# Building a minibinder for an HxlR-type protein

A methionine sits in the middle of a proline-rich loop, offering a hydrophobic handle on our target, an HTH hxlR-type domain-containing protein from Lactiplantibacillus.

The target sequence is: MRDYSFKCEQTCPITGVTRLLSGKWNAVLIYNLFQHEVCRFSDFSNNFDNLSPRMLALKLAELEQAGLIVKKVYPVMPPKTEYRLTAYGQTLRPVIDAMVAWSEADNARQAANQGA

The starting minibinder, 93 residues long, is: MKDELIEKLTEEEIKELAKKIGKIIKKKYPDIKHDVYVEKDDDNLDIVIKFEDGVGILSGEPDGDTQKLKLFETDNEFVKKIIAGIVLEALNQ

The predicted pose of the binder on its target:
């Protein structure tokens, strides 16, 4: 009988990146920071209709706490807050690029299945 | 009893407060693009104050058939003070 139990604890090679990119939104937010270098809060909220302002603020705080992004808060009205990747956050580029490449190939596969 | 700005409001009163806040912002900052609206977040009714490059929230917490409205939350302390004053003005109209 084969043992199908598998434990992937703190020493598992994938755990570091899956912890940082957990949840629906973390990879998407980081992807947009690669595409735009600097983003404002509205850049995210205007483009993600199913991401509430409360959830967006929480996710950005999580990324900041992880050291992946920094924010610059300007003491002005209207509010201006800019987000960018840290040097540490920039090291995720190969990971994000691989996720994009896979998704684009999968989209092409699904379009071919729709009967062109 | 409490150290924060808290007001118990019905859903109708929360919608009216959002309108008053929007009118005051338009009067004080006529050239600033903004939107003030009510959003349901689970069982809570929140007032969202959205600017082009920032947002803040007055969170509502259910308390019977009303919502207990909490202080304006945003990560910009300069804007937080300005909007807190506007909210107090709107509550007093």
């Amino acid at each position: 009988m084969r043992d199908y139990s598998f434990k992937c604890e703190q020493t598992c090679p994938i755990t570091g990146v899956t912890r940082l990119l957990s949840g629906k939104w973390n990879a998407v937010l980081i992807y947009n920071l690669f595409q735009h270098e600097v983003c404002r809060f509205s850049d995210f909220s205007n483009n993600f209709d199913n991401l509430s302002p409360r959830m967006l603020a929480l996710k950005l705080a999580e990324l900041e706490q992880a050291g992946l992004i920094v924010k610059k808060v300007y003491p002005v009205m209207p509010p201006k807050t800019e987000y960018r990747l840290t040097a540490y956050g920039q090291t995720l580029r190969p990971v994000i690029d691989a996720m994009v490449a896979w998704s684009e190939a999968d989209n092409a596969r699904q379009a071919a299945n729709q009967g062109a | 009893m409490k150290d924060e700005l808290i007001e118990k409001l019905t859903e109708e009163e929360i919608k009216e407060l959002a309108k008053k806040i929007g009118k005051i912002i338009k009067k004080k900052y006529p050239d600033i693009k903004h939107d003030v609206y009510v959003e349901k977040d689970d069982d809570n009714l929140d007032i969202v104050i959205k600017f082009e490059d920032g947002v803040g929230i007055l969170s509502g917490e259910p308390d019977g058939d009303t919502q207990k409205l909490k202080l304006f939350e945003t990560d910009n302390e300069f804007v937080k003070k300005i909007i807190a004053g506007i909210v107090l003005e709107a509550l007093n109209q």

That methionine is the target's Met77, and the binder surrounds it with Tyr29, Ile32, Phe51, Val79 and Ile82. Elsewhere, binder Asp41 and Asp46 pair with target Arg54, and binder Asp53 with target Arg40.

Every structure and outcome here comes from computation, not measurement. Each round makes replacements in the best binder so far, which we call the reference.

## The binder's loops and fourth strand

Is binding lost with proline in place of Thr74? No, the prediction is a gain, and this design becomes the reference. The threonine has no steady contact, while the proline grazes target Val73. Binder Asn44 also reaches target Arg54, and binder Asp53 meets target Lys80 and Thr81. Proline restricts the backbone, so it may help by steadying its loop.

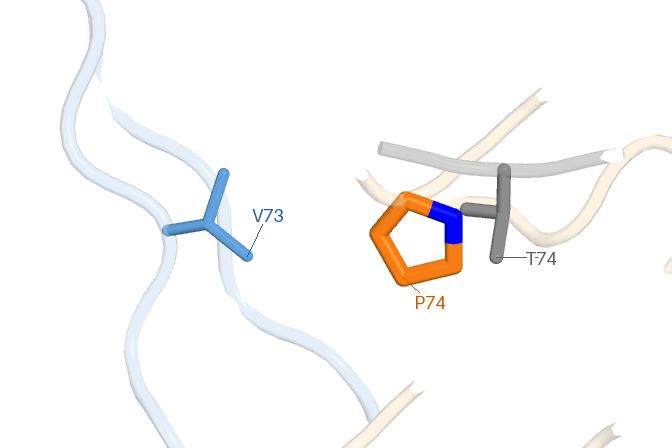
Proline (orange) in place of Thr74 (gray), beside target Val73 (blue). Each close-up shows one of several predicted models, with close polar atoms joined by dashes; the text counts only contacts that most of the models share.

How should we judge tyrosine in place of Glu52 with lysine in place of Val55: does binding drop? Yes, predicted binding drops sharply, and we keep the reference. There, the backbone of Glu52 hydrogen-bonds to target Ser42, and Val55 rests on target Phe41. The variant cannot be placed reliably on the target. A charge beside the phenylalanine might be unwelcome, but we cannot separate the two replacements.

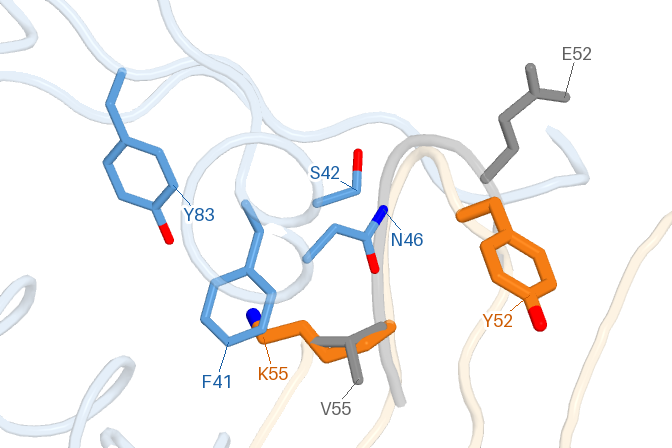
Tyrosine in place of Glu52 and lysine in place of Val55, with target Phe41, Ser42, Asn46 and Tyr83.

Does binding survive aspartate in place of Gly54 intact? Yes, it is predicted to improve, and we carry the aspartate forward. Glycine offers only a backbone hydrogen bond to target Pro79. Aspartate lies against target Pro79 and Lys80 and hydrogen-bonds to both the backbone and side chain of target Thr81. A short acid seems well suited to this polar patch.

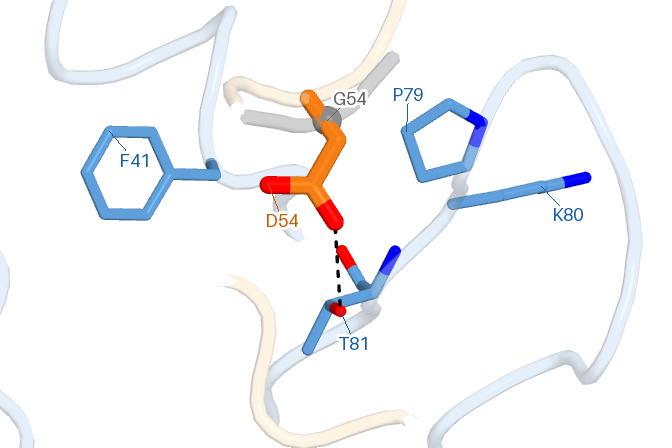
Aspartate in place of Gly54, with target Phe41, Pro79, Lys80 and Thr81.

How would leucine in place of Ile25, valine in place of Gly56 and isoleucine in place of Leu69 change engagement? In the model they strengthen it, and all three join the reference. None of the old residues has a steady contact. Now Leu25 brushes target Met77 and Val56 brushes target Pro79, while Ile69 stays off the target. Binder Asp54 trades its bond to the side chain of target Thr81 for a salt bridge with target Arg40. The credit belongs to the set.

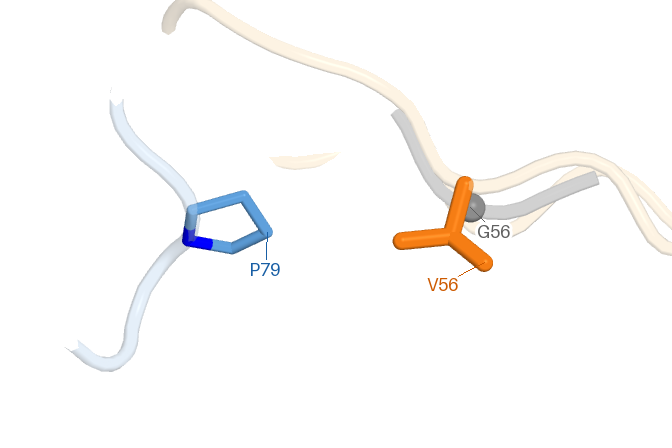
Valine in place of Gly56, beside target Pro79.

Does asparagine in place of Asp75 damage binding? It does; predicted binding suffers, so the aspartate stays. Both side chains only skim target Lys71 and Val73, though farther off, binder Asp54 loses its salt bridge with target Arg40. The local contacts do not explain the decline. Perhaps a negative charge near the lysine helps even without close pairing.

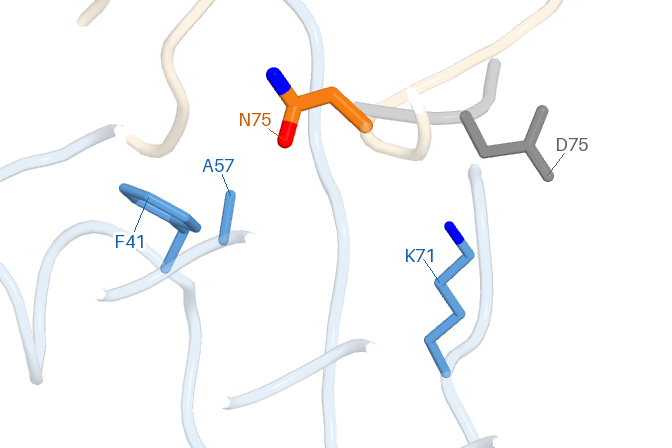
Asparagine in place of Asp75, with target Phe41, Ala57 and Lys71.

Suppose we put leucine in place of Glu52, glutamine in place of Asp53 and leucine in place of Gly60: what happens? Computed binding decreases steeply, and the reference stands. Glu52 hardly meets the target, but Asp53 pairs with target Arg40 and makes backbone hydrogen bonds to target Phe41 and Ser42. The backbone of Gly60 bonds to target Arg54. No trustworthy arrangement emerges for the variant; lost charge and added bulk are both plausible causes.

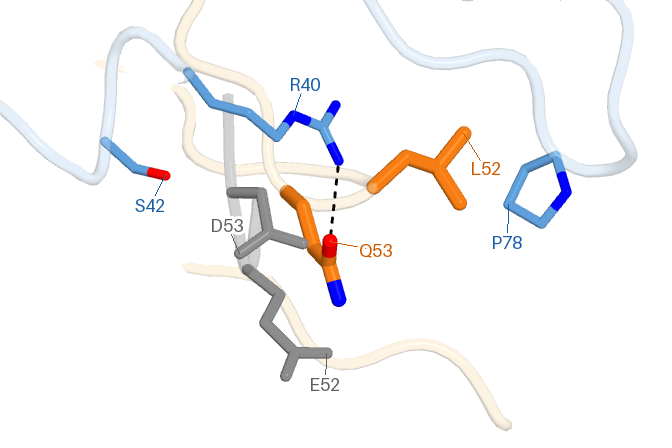
Glutamine in place of Asp53 and leucine in place of Glu52, with target Arg40, Ser42 and Pro78.

## Around the target's Pro53

Is binding lost with glutamine in place of Glu52, proline in place of Ile57 and glutamine in place of Phe78? Yes, the model shows a large decline, and none is kept. Position 52 still just grazes target Ser42, while position 78 keeps target Pro75 but releases Val76. Pro57 touches target Arg54 as well as the isoleucine's partner, target Pro53. Proline lacks a backbone NH, however, and may distort this strand, although it is not tested alone.

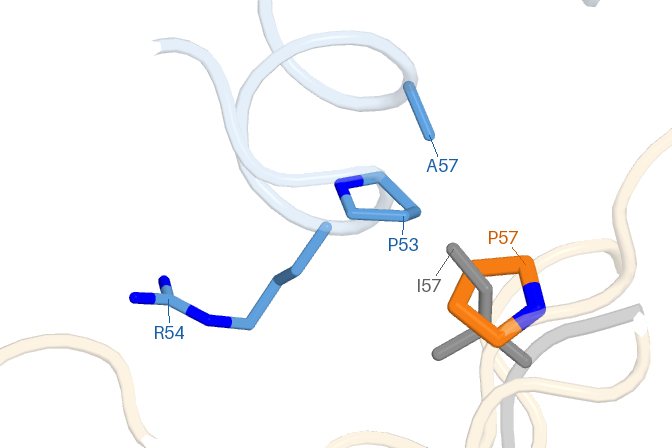
Proline in place of Ile57, with target Pro53, Arg54 and Ala57.

What about leucine in place of Ile57: does binding drop? No, it holds steady in the prediction, and the reference is unchanged. Leucine also sits on target Pro53 and extends to target Arg54, while binder Glu39 leaves that proline. Either hydrophobic isomer apparently serves, and an extra contact need not bring a gain.

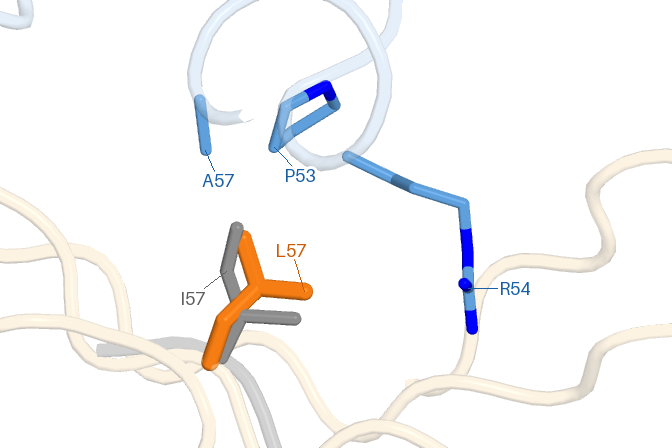
Leucine in place of Ile57, with target Pro53, Arg54 and Ala57.

## The target's proline-rich loop

Does binding survive tyrosine in place of Leu25, aspartate in place of Glu52 and proline in place of Asp54? No, it is expected to weaken greatly, so we drop all three. Tyr25 presses more firmly on target Met77, but binder Ile32 loses that contact, and Asp52 has no steady partner. Pro54 lies against target Pro78 and Pro79, giving up the salt bridge to target Arg40 and the hydrogen bond to target Thr81. Those polar losses may contribute.

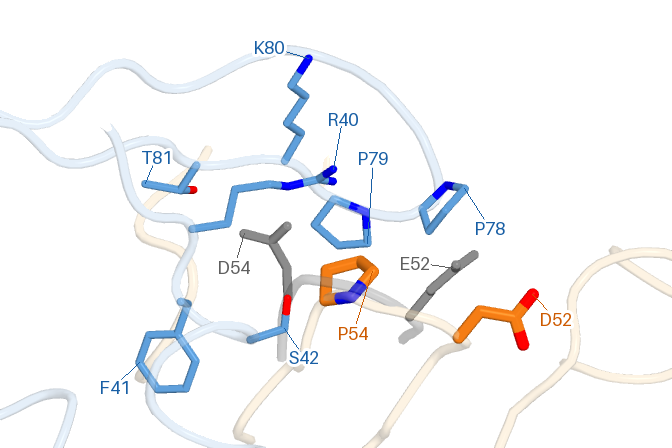
Proline in place of Asp54 and aspartate in place of Glu52, with target Arg40, Ser42, Pro78, Pro79 and Thr81.

How would glutamate in place of Phe51 change engagement? It weakens modelled engagement, and the phenylalanine remains. The ring covers target Met77, Pro78 and Pro79; glutamate reaches only the prolines, and binder Ile32 also comes off the methionine. A charged side chain is probably a poor cover for such a nonpolar surface.

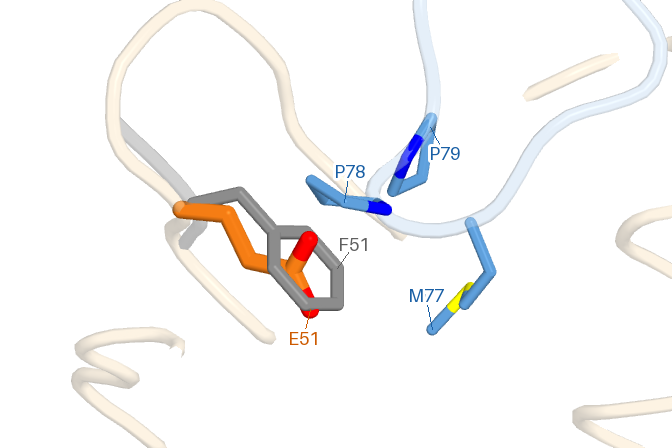
Glutamate in place of Phe51, with target Met77, Pro78 and Pro79.

## Along the target's Ser52 to Ala57 stretch

Do phenylalanine in place of Glu39 and histidine in place of Glu73 damage binding? They don't; predicted binding is stable, and we stay with the reference. Position 39 moves from target Pro53 to Ser52, and His73 adds target Phe41 to the glutamate's contact with target Ala57. Binder Asp54 loses its salt bridge to target Arg40 but regains the side chain of target Thr81, so gains and losses may cancel.

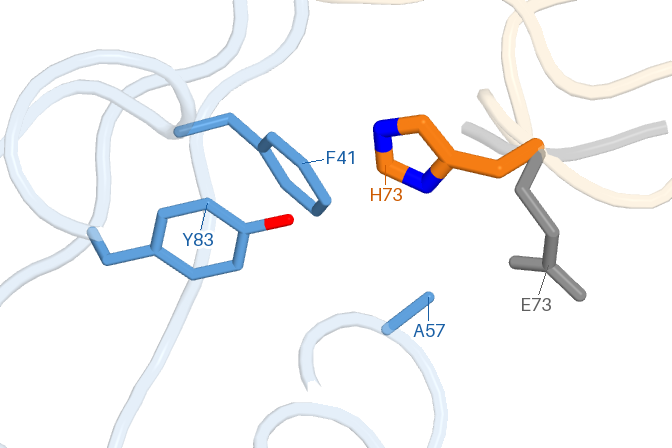
Histidine in place of Glu73, with target Phe41, Ala57 and Tyr83.

What happens if we introduce tryptophan in place of Asp41? Predicted binding decreases, and the replacement is discarded. Aspartate hydrogen-bonds to target Ser52 and lies against target Arg54. Tryptophan exchanges both for target Met55, and binder Asn44 loses the arginine too. A small polar group seems to fit here better than a bulky ring.

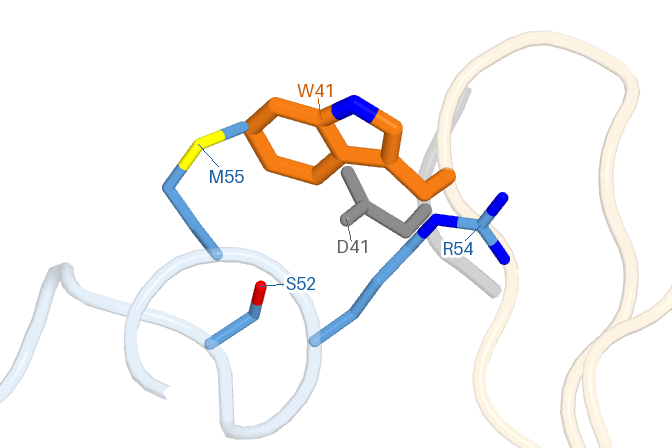
Tryptophan in place of Asp41, with target Ser52, Arg54 and Met55.

Is binding lost with tyrosine in place of Asp41, glutamate in place of Asp46 and isoleucine in place of Asp54? Yes, computed binding falls a long way, and the reference holds. The binder shifts on the target. Glu46 preserves the salt bridge with target Arg54, and Tyr41 touches that arginine but loses target Ser52. Ile54 retains only target Pro79. Removing two aspartates' polar bonds could explain this, though their shares are unknown.

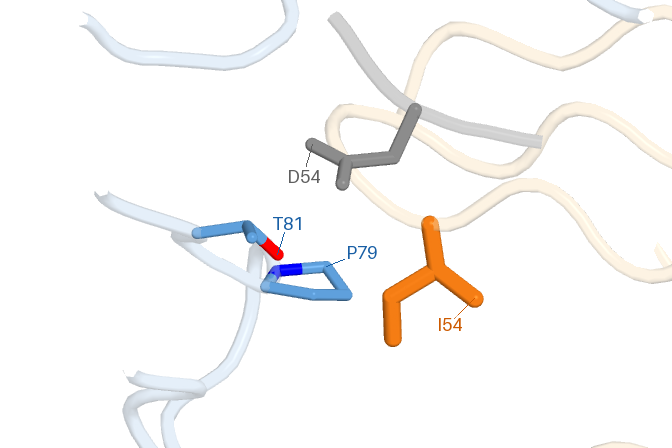
Isoleucine in place of Asp54, with target Pro79 and Thr81 and the old binder overlaid on the new pose.

## The binder's second helix and fourth strand

How do we judge glycine in place of Ser59 with aspartate in place of Phe78: does binding drop? No, it climbs in the prediction, and the pair enters the reference. Position 59 grazes target Arg54 as before, and Asp78 keeps target Pro75 while releasing Val76. Elsewhere, binder Val56 settles on target Pro79, binder Phe72 meets target Arg54, and binder Glu73 pairs with target Lys71. Smaller side chains may let these neighbors approach, but neither replacement is isolated.

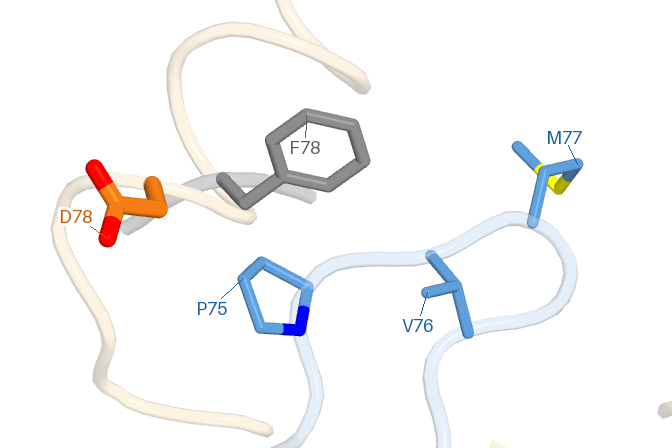
Aspartate in place of Phe78, with target Pro75, Val76 and Met77.

Does binding survive glycine in place of Asp54 and valine in place of Ile82? No, modelled binding weakens severely, and both are rejected. Glycine surrenders the aspartate's bonds to target Arg40 and Thr81, and binder Asp53 loses its backbone pairing with target Phe41 and Ser42. The shorter valine leaves target Pro75 and Val76 and only brushes target Met77. The result agrees with the earlier preference for aspartate over glycine, though valine may share the blame.

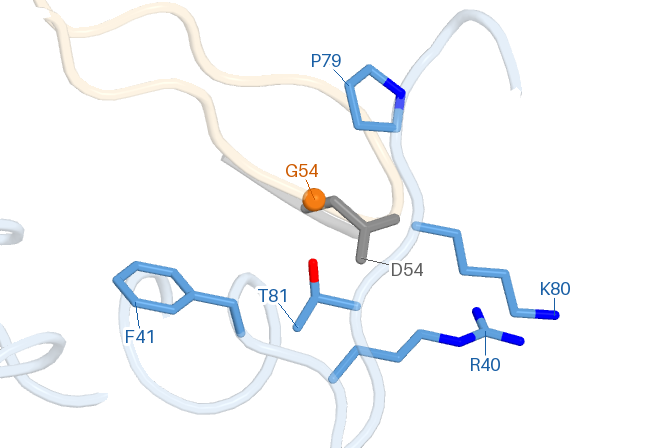
Glycine in place of Asp54, with target Arg40, Phe41, Pro79, Lys80 and Thr81.

How would leucine in place of Ile83 change engagement? It leaves predicted engagement about the same, so isoleucine stays. Isoleucine only just reaches target Met77, and leucine has no steady contact. So faint a touch appears dispensable.

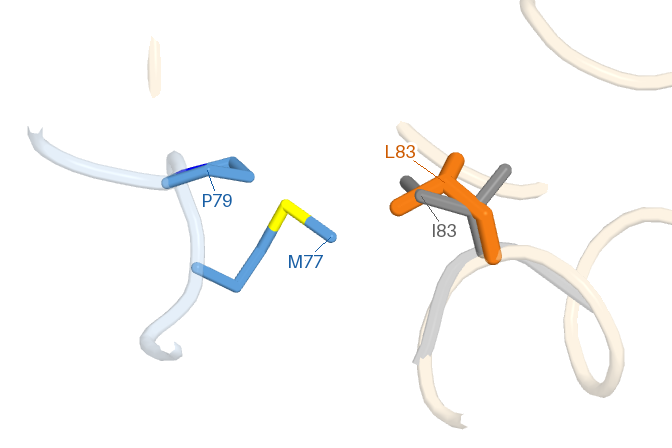
Leucine in place of Ile83, with target Met77 and Pro79.

Does serine in place of Val55 damage binding? It doesn't; computed binding is stable, and the reference keeps its valine. Both side chains rest against target Phe41. This position evidently tolerates a small polar group, which tells us little about the long, charged lysine tried earlier.

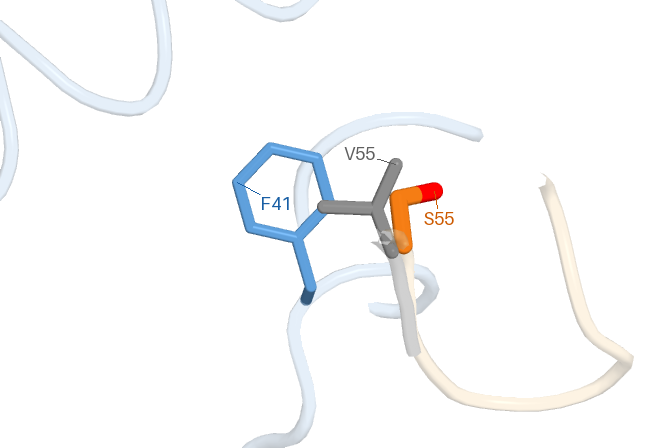
Serine in place of Val55, beside target Phe41.

## What the target wants

The best design is the reference that gained Gly59 and Asp78, and it also carries Leu25, Asp54, Val56, Ile69 and Pro74. It is predicted to bind far better than the start, with a confidently modelled interface.

Its sequence is: MKDELIEKLTEEEIKELAKKIGKILKKKYPDIKHDVYVEKDDDNLDIVIKFEDDVVILGGEPDGDTQKIKLFEPDNEDVKKIIAGIVLEALNQ

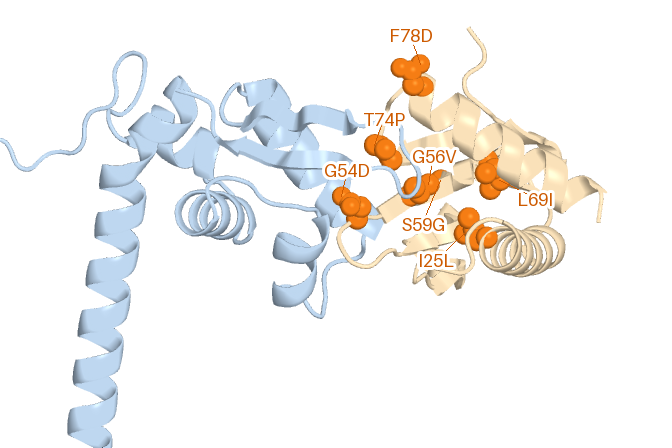
The final complex, target pale blue and binder pale orange, with side chains that differ from the start as orange spheres.

The predictions favor nonpolar cover for the target's proline-rich loop: binder Tyr29, Ile32 and Phe51 around Met77, with binder Val56, Val79 and Ile82 against its neighbors. They also favor acids near the target's basic residues: binder Asp53 and Asp54 by Arg40, binder Asp41 and Asp46 by Arg54, and binder Asp75 near Lys71. Binder Asp54 has the strongest support, while Asp53 and Asp46 are never tested alone.

Elsewhere on the binder, proline suits position 74, isoleucine or leucine suits 57, and valine or serine suits 55. The models argue against glutamate at 51, tryptophan at 41 and asparagine at 75. Be wary, too, of proline at 57 and of replacing Glu52 or Asp54, although those warnings come from rounds with several replacements at once.